Designing a minibinder against a DeoR sensor domain protein

The target is a DeoR C-terminal sensor domain-containing protein from Flavobacteriaceae, possibly just one domain of it. Its site combines a hydrophobic patch of helix and strand residues with neighboring loops, some of them acidic.

Target sequence: MSLLHDDQVIIMSGGSTNLVFAKLIPSDLKATIYTYSLPIAMQLSQHPNIDLIFIGGKMQKNAMVTIGMDVIQVVSKIKADICFIGASSINIKQGLTEVGYEVSMVKKAMIEASDKVVSMFSSNKLNTKMPHVVCDLNQLDTIVTNLEPEDIRLEEYRKSGVFIL

The starting binder has 64 residues and meets the site with two helices: MLFDFKNEEDLEAAIFAVKFPGLFEILKYEKLSGKEREKFREKYQKIADKQAKELRRLFREQNQ

A model of the two together, with the target as the first chain:
């Protein structure tokens, strides 16, 4: 019997860090995964036990993700146990922020649909800012970075109460 | 697994790759009591940090 909950409903955004995560999902995990990212969907289509749902819509080609109301309407009806959301930027004051308005709206819907929010990103996203706020830091359960836990750049994030891996 | 690093992006991907198995374990046990949940988080955080430190050491040695 798998120790992961086989009934989990998961939403994944795009991004290179999420792609590494997708490649490493245990082959015996039985979960339902929704994604609007073409690279993530292609990776997960090879997984033997995931029930994969690709959310179609207008493609934003530079990010290879679907966007727009078609995507938002599907996402907003999901009751997800967890989402894995990439970041364009993260900072203490504004939380997660995003370059594009339409991508930010999909990510907002993703967060609202999910019980737990995990964000995974490279350190170059820390203490930067983009025009469109996605969520506050207090909406994040966990962040995963490539930094050592004692890195000074994480000090204020540790104080915010988010779990840092 | 042998790690052959040519640039910072290879190191970054490797660091995430050593952290994600621990993340899967942490997520399995998120329904435990708060104290036991925190014990699992701490355990796997320490393992990931140790492995990431080793990867950074290897990267520095290969690129000198």
């Amino acid at each position: 019997m798998s120790l992961l909950h086989d009934d989990q409903v998961i939403i994944m955004s795009g991004g290179s860090t999420n792609l590494v995560f997708a490649k490493l999902i245990p082959s015996d995990l039985k979960a339902t995964i929704y994604t609007y990212s073409l690279p993530i969907a292609m990776q997960l289509s090879q997984h033997p036990n995931i029930d994969l749902i690709f959310i179609g819509g207008k493609m934003q080609k530079n990010a290879m993700v679907t966007i727009g109301m078609d995507v938002i309407q599907v996402v907003s009806k999901i009751k997800a146990d967890i989402c894995f959301i990439g970041a364009s930027s993260i900072n203490i004051k504004q939380g997660l922020t995003e370059v594009g308005y339409e991508v930010s709206m999909v990510k907002k819907a993703m967060i609202e649909a999910s019980d737990k929010v995990v964000s995974m990103f490279s350190s170059n996203k820390l203490n930067t800012k983009m025009p469109h706020v996605v969520c506050d830091l207090n909406q994040l359960d966990t962040i995963v970075t490539n930094l050592e836990p004692e890195d000074i750049r994480l000090e204020e994030y540790r104080k915010s109460g988010v779990f840092i891996l | 697994m042998l790690f052959d690093f040519k640039n910072e992006e290879d190191l970054e991907a490797a660091i995430f790759a050593v952290k994600f198995p621990g993340l899967f374990e942490i997520l399995k046990y998120e329904k435990l009591s708060g104290k036991e949940r925190e014990k699992f988080r701490e355990k796997y955080q320490k393992i990931a940090d140790k492995q990431a430190k080793e990867l950074r050491r290897l990267f520095r040695e290969q690129n000198q």

Every structure and binding outcome here is computed rather than measured. Each step changes binder residues in the best design so far and is compared with that design.

Q: What does Arg41→Trp do, replacing a second-helix residue that pairs with target Asp141, touches Phe163 and lies near Lys116?

A: It is predicted to be tolerated, without gain, and is not kept. Tryptophan rests against target Phe163 and Leu165, perhaps offsetting the lost salt bridge.

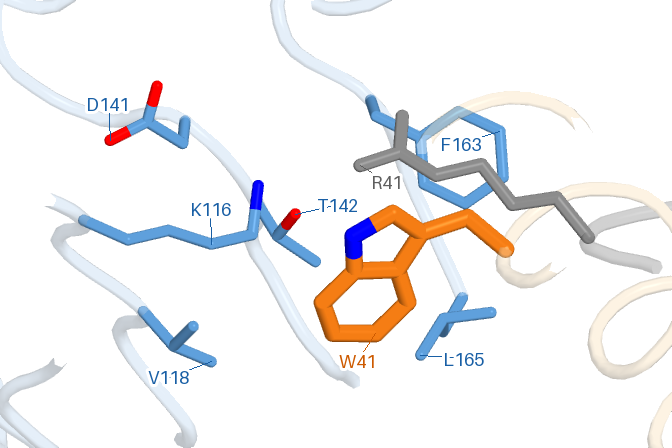
Arg41→Trp, old side chain gray and new orange, with target residues including Asp141, Phe163 and Leu165 in blue. Throughout, dashed lines are the polar contacts of just the one model drawn; only those that persist from model to model count as bonds in the text.

Q: Binder Leu27, on the first helix, contacts target Ile82 and Phe84. How does Leu27→Arg fare?

A: The predicted effect is strongly negative. No reliable binding pose emerges, probably because a charge suits this hydrophobic spot poorly.

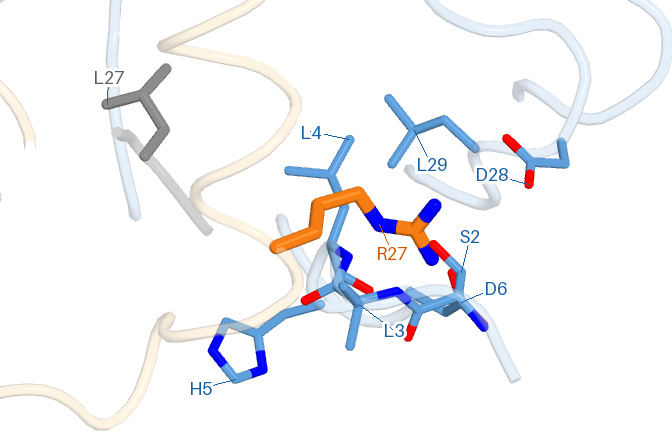
Leu27→Arg, laid onto the earlier pose, near target Leu3, Leu4 and Asp6.

Q: What about Lys19→Glu + Gln45→Met? The lysine hydrogen-bonds to the target backbone at Thr145, Leu147 and Leu165; the glutamine does so at Ile164 and touches Phe163 and Leu165.

A: This variant is expected to be a much weaker binder and cannot be placed with confidence. Neither new side chain can donate hydrogen bonds to backbone carbonyls, a plausible cause, though their effects cannot be separated.

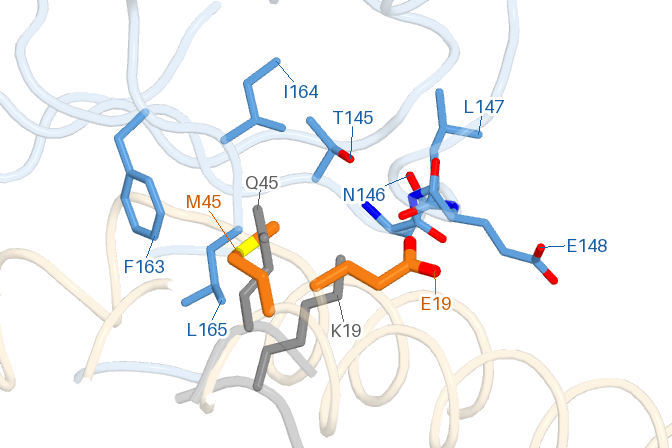
Lys19→Glu + Gln45→Met, overlaid on the earlier pose, with target Thr145, Leu147, Ile164 and Leu165.

Q: Binder Glu12 touches target Asn146, while binder Phe20 sits among target Val20, Phe21, Leu24 and Met120. What follows from Glu12→Ile + Phe20→Asn?

A: The pair is predicted to be very damaging. The pose becomes uncertain, possibly because small, polar asparagine cannot fill the ring's hydrophobic seat.

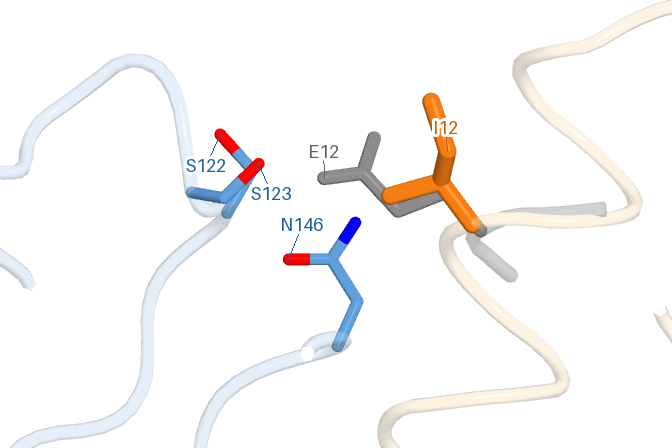
Glu12→Ile, laid onto the earlier pose, beside target Ser122, Ser123 and Asn146.

Q: How does Gln45→Tyr fare, where glutamine contacts target Phe163, Leu165 and the Ile164 backbone?

A: The modelled interaction gets weaker. Tyrosine keeps the packing but loses the backbone hydrogen bond, which may explain the decline. Binder Ile26 also leaves target Phe163, and binder Asp49 nears the like-charged target Glu150.

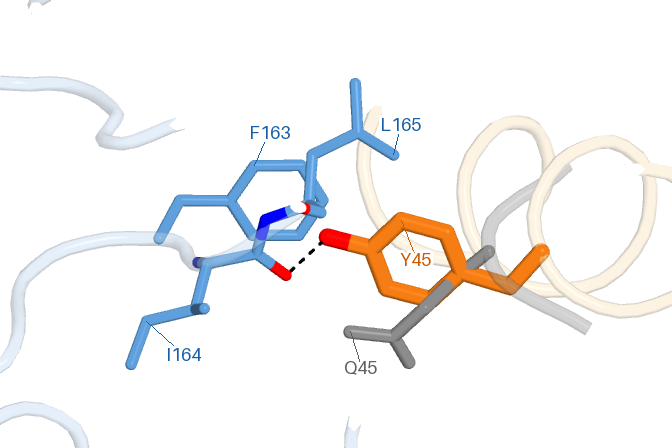
Gln45→Tyr with target Phe163, Ile164 and Leu165.

Q: The binder's loop residue Lys31 and second-helix Lys53 have no lasting target contact. What does Lys31→Asn + Lys53→Arg do?

A: The predicted effect is strongly positive, and both changes are carried forward. Neither new residue holds a steady contact here, so the contacts do not explain the gain.

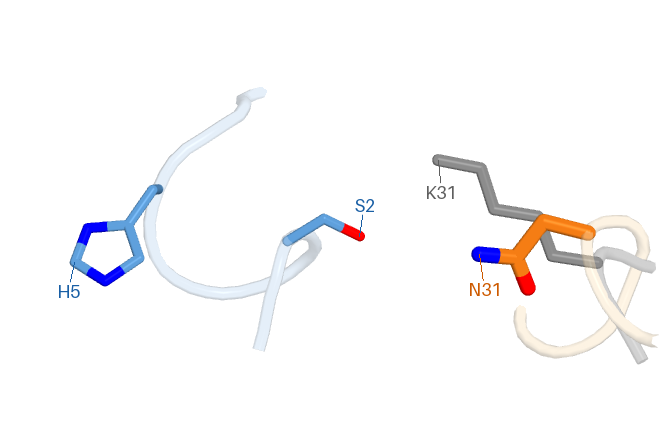
Lys31→Asn with target Ser2 and His5.

Q: What about Glu30→Asp, shortening a loop residue that forms a salt bridge with target Lys116 near Asp141?

A: The modelled interaction stays about the same, so glutamate remains. Aspartate touches target Leu3 and preserves the salt bridge, suggesting that either acid serves.

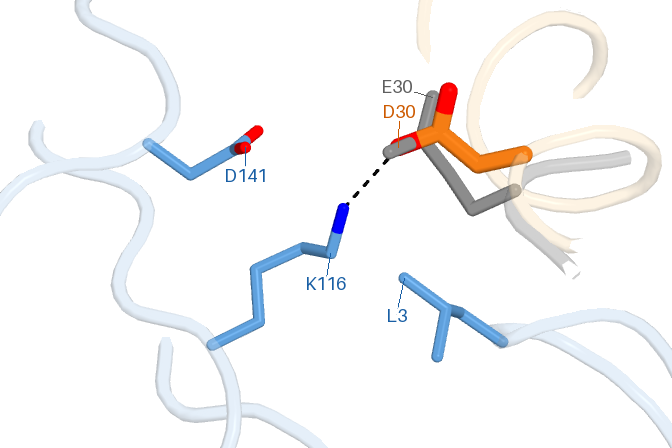
Glu30→Asp with target Leu3, Lys116 and Asp141.

Q: Binder Glu12 now touches target Ser122 and hydrogen-bonds to Asn146, while binder Phe20 occupies the hydrophobic patch. What comes of Glu12→Gln + Phe20→Glu?

A: A far weaker binder is expected. No dependable pose is found; burying a carboxylate at position 20 is the likelier cause, though it is not tested alone.

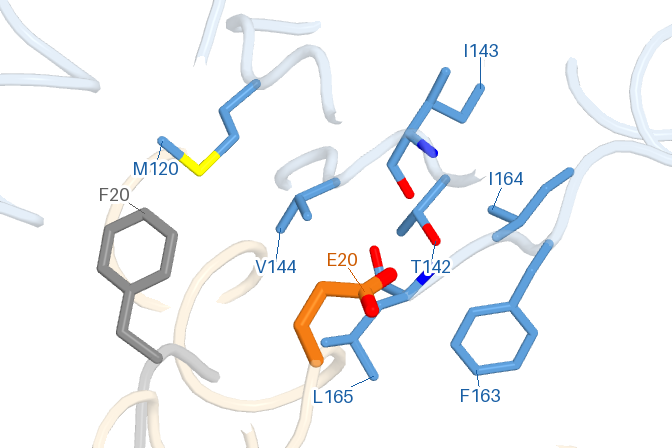
Phe20→Glu, overlaid on the earlier pose, near target Met120, Val144 and Leu165.

Q: How does Phe20→Ile + Arg41→Ile fare, replacing the ring beside target Met120 and the arginine paired with target Asp141?

A: The modelled interaction gets much weaker. Binder Ile20 retains target Val20, Phe21 and Leu24 but misses Met120, and binder Ile41 keeps only target Phe163. Losing the salt bridge was tolerated with tryptophan, so suspicion falls mainly on position 20.

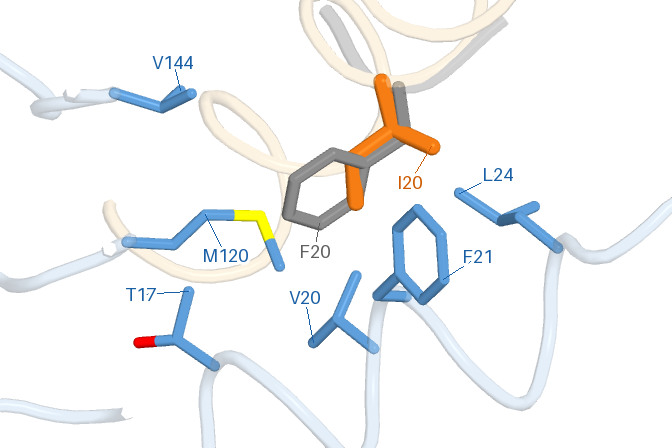
Phe20→Ile with target Val20, Phe21, Leu24 and Met120.

Q: Next to binder Phe20 on the patch, binder Phe24 lies against target Phe21, Leu24, Ile25 and Pro26. What does Phe20→Trp + Phe24→Tyr do?

A: It is predicted to be severely damaging, leaving no trustworthy pose. The patch may not accommodate the larger ring, the added hydroxyl, or both.

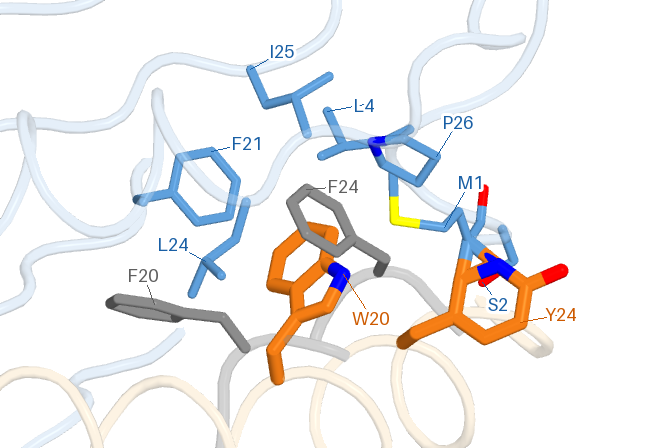
Phe20→Trp + Phe24→Tyr with target Phe21, Leu24, Ile25 and Pro26.

Q: Binder Phe16 contacts target Thr17, Phe121, Ser122 and Val144 through Asn146. What happens with Phe16→Tyr + Phe20→Pro, which also replaces the ring beside target Met120?

A: The predicted effect is sharply negative, and the binder's placement is unclear. Proline probably sacrifices packing and distorts the helix, while tyrosine's share is unknown.

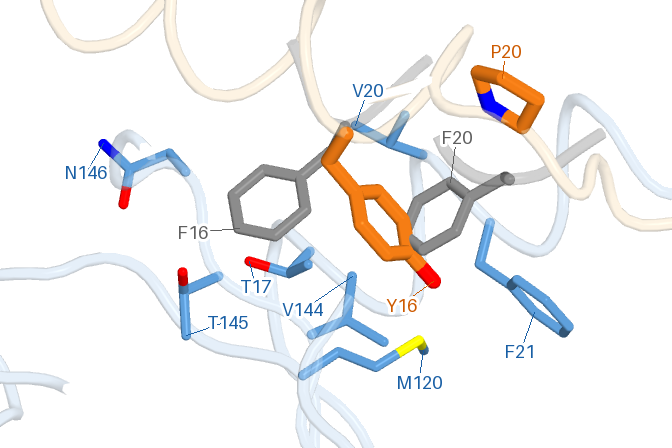
Phe16→Tyr + Phe20→Pro, laid onto the earlier pose, with target Thr17, Phe21, Met120 and Val144.

Q: What about Ile15→Val + Phe16→Asn, where both original residues touch target Asn146?

A: This design is expected to be a much weaker binder. It has no convincing pose, plausibly because both changes remove hydrophobic surface from the first helix.

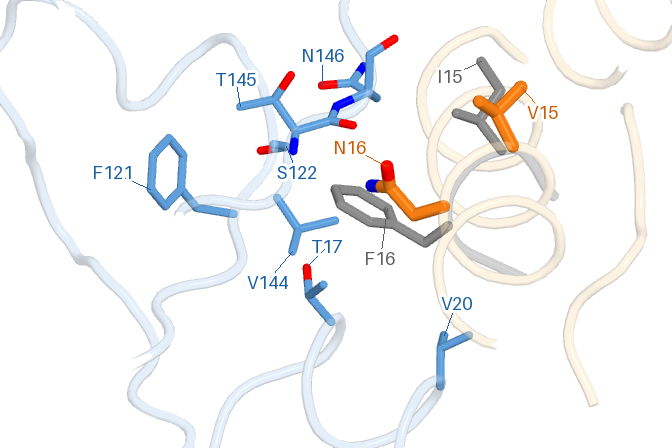
Ile15→Val + Phe16→Asn, overlaid on the earlier pose, with target Thr17, Phe121 and Asn146.

Q: Binder Pro21 lies within the first helix, without steady target contact. What does Pro21→Glu do?

A: The change is predicted to be advantageous and is kept. Glutamate makes no lasting contact either, but binder Phe20 gains target Val144, and binder Leu27 gains packing and a backbone hydrogen bond with target Leu3, while some other contacts lapse. Removing proline may let the helix settle better.

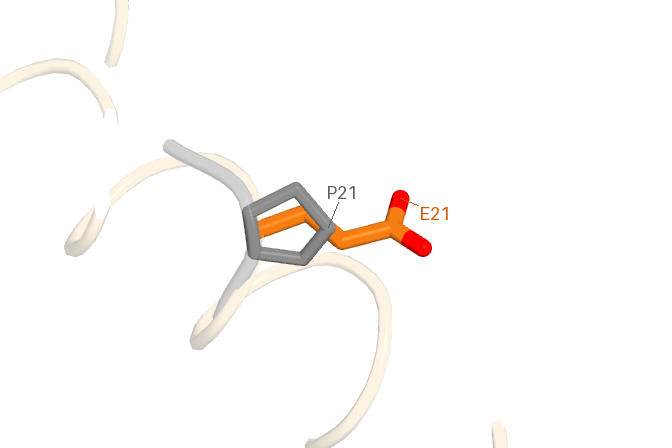
Pro21→Glu, with no target residue close enough to draw.

Q: How does Glu30→Asp fare in this background, where glutamate touches target Leu3 and pairs with Lys116?

A: The predicted effect is neutral, and the change is not adopted. Aspartate loses target Leu3 but keeps the salt bridge, which apparently suffices.

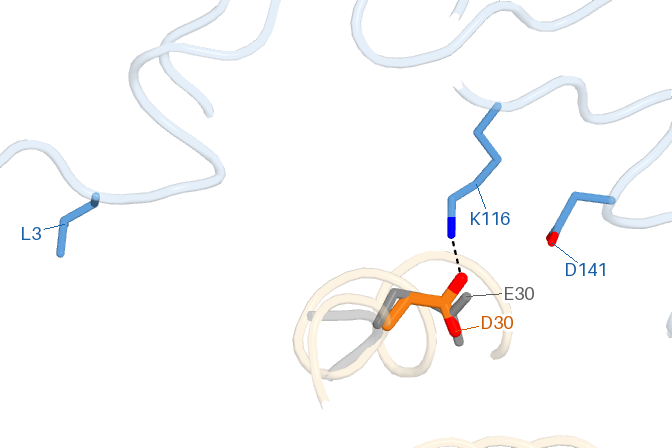
Glu30→Asp beside target Leu3, Lys116 and Asp141.

Q: What of Arg57→Lys, at a second-helix position with no regular target partner?

A: It is predicted to be tolerated, with no benefit, so arginine stays. Lysine likewise has no partner and preserves the charge. Binder Leu27 and Lys28 lose contacts with target Leu3 and Ser2, seemingly at little cost.

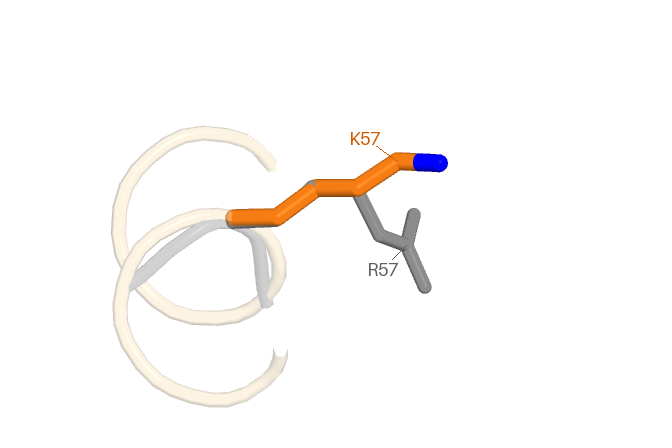
Arg57→Lys, with no target residue near enough to show.

Q: Binder Glu42, also on the second helix, lacks a steady contact. What does the charge reversal Glu42→Arg do?

A: The modelled interaction is essentially unchanged, and glutamate is retained. Arginine does not engage the target either, which is probably why its charge matters little.

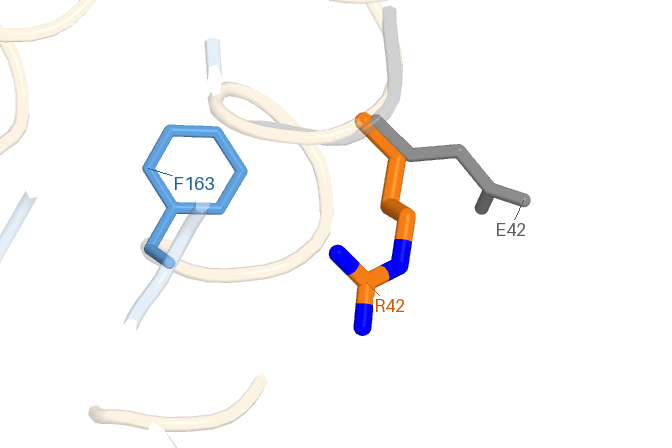
Glu42→Arg with target Phe163.

Q: Binder Ala17 only grazes target Val20 and Leu24. How does Ala17→Ser fare?

A: Predicted binding is about the same, so alanine stays. Serine brushes the same residues, presumably too lightly for its hydroxyl to matter.

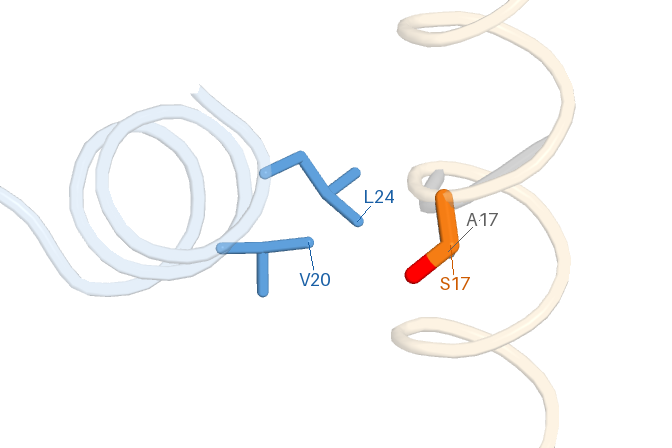
Ala17→Ser with target Val20 and Leu24.

The best design overall carries Pro21→Glu + Lys31→Asn + Lys53→Arg and is expected to be a much stronger binder than the start: MLFDFKNEEDLEAAIFAVKFEGLFEILKYENLSGKEREKFREKYQKIADKQARELRRLFREQNQ

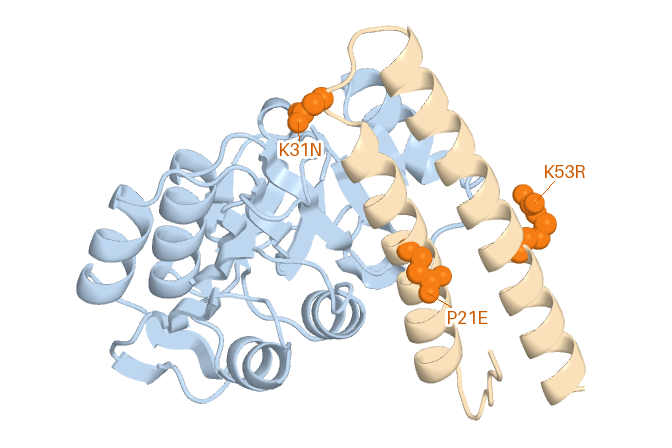
The final complex, target pale blue and binder pale orange, with side chains that differ from the start as orange spheres.

In its confidently predicted interface, binder Asn31 hydrogen-bonds to the backbone of target Met1, and binder Arg53 forms a salt bridge with target Glu150. Neither contact is steady when those changes first appear, so they explain that gain only tentatively.

The predictions favor a first helix that lays hydrophobic Phe16, Phe20, Phe24 and Leu27 on the target's patch, with binder Lys19 and Gln45 donating hydrogen bonds to the target backbone. They also favor glutamate over proline at binder position 21, and Asn31 together with Arg53. Either acid suits position 30, and positions 17, 41, 42 and 57 each accept a substitution.

They disfavor arginine at binder position 27, tyrosine at 45, and removing the donors at 19 and 45 together. The interface phenylalanines are best left in place: every variant replacing one is predicted to bind far more weakly, although each also carries a second change.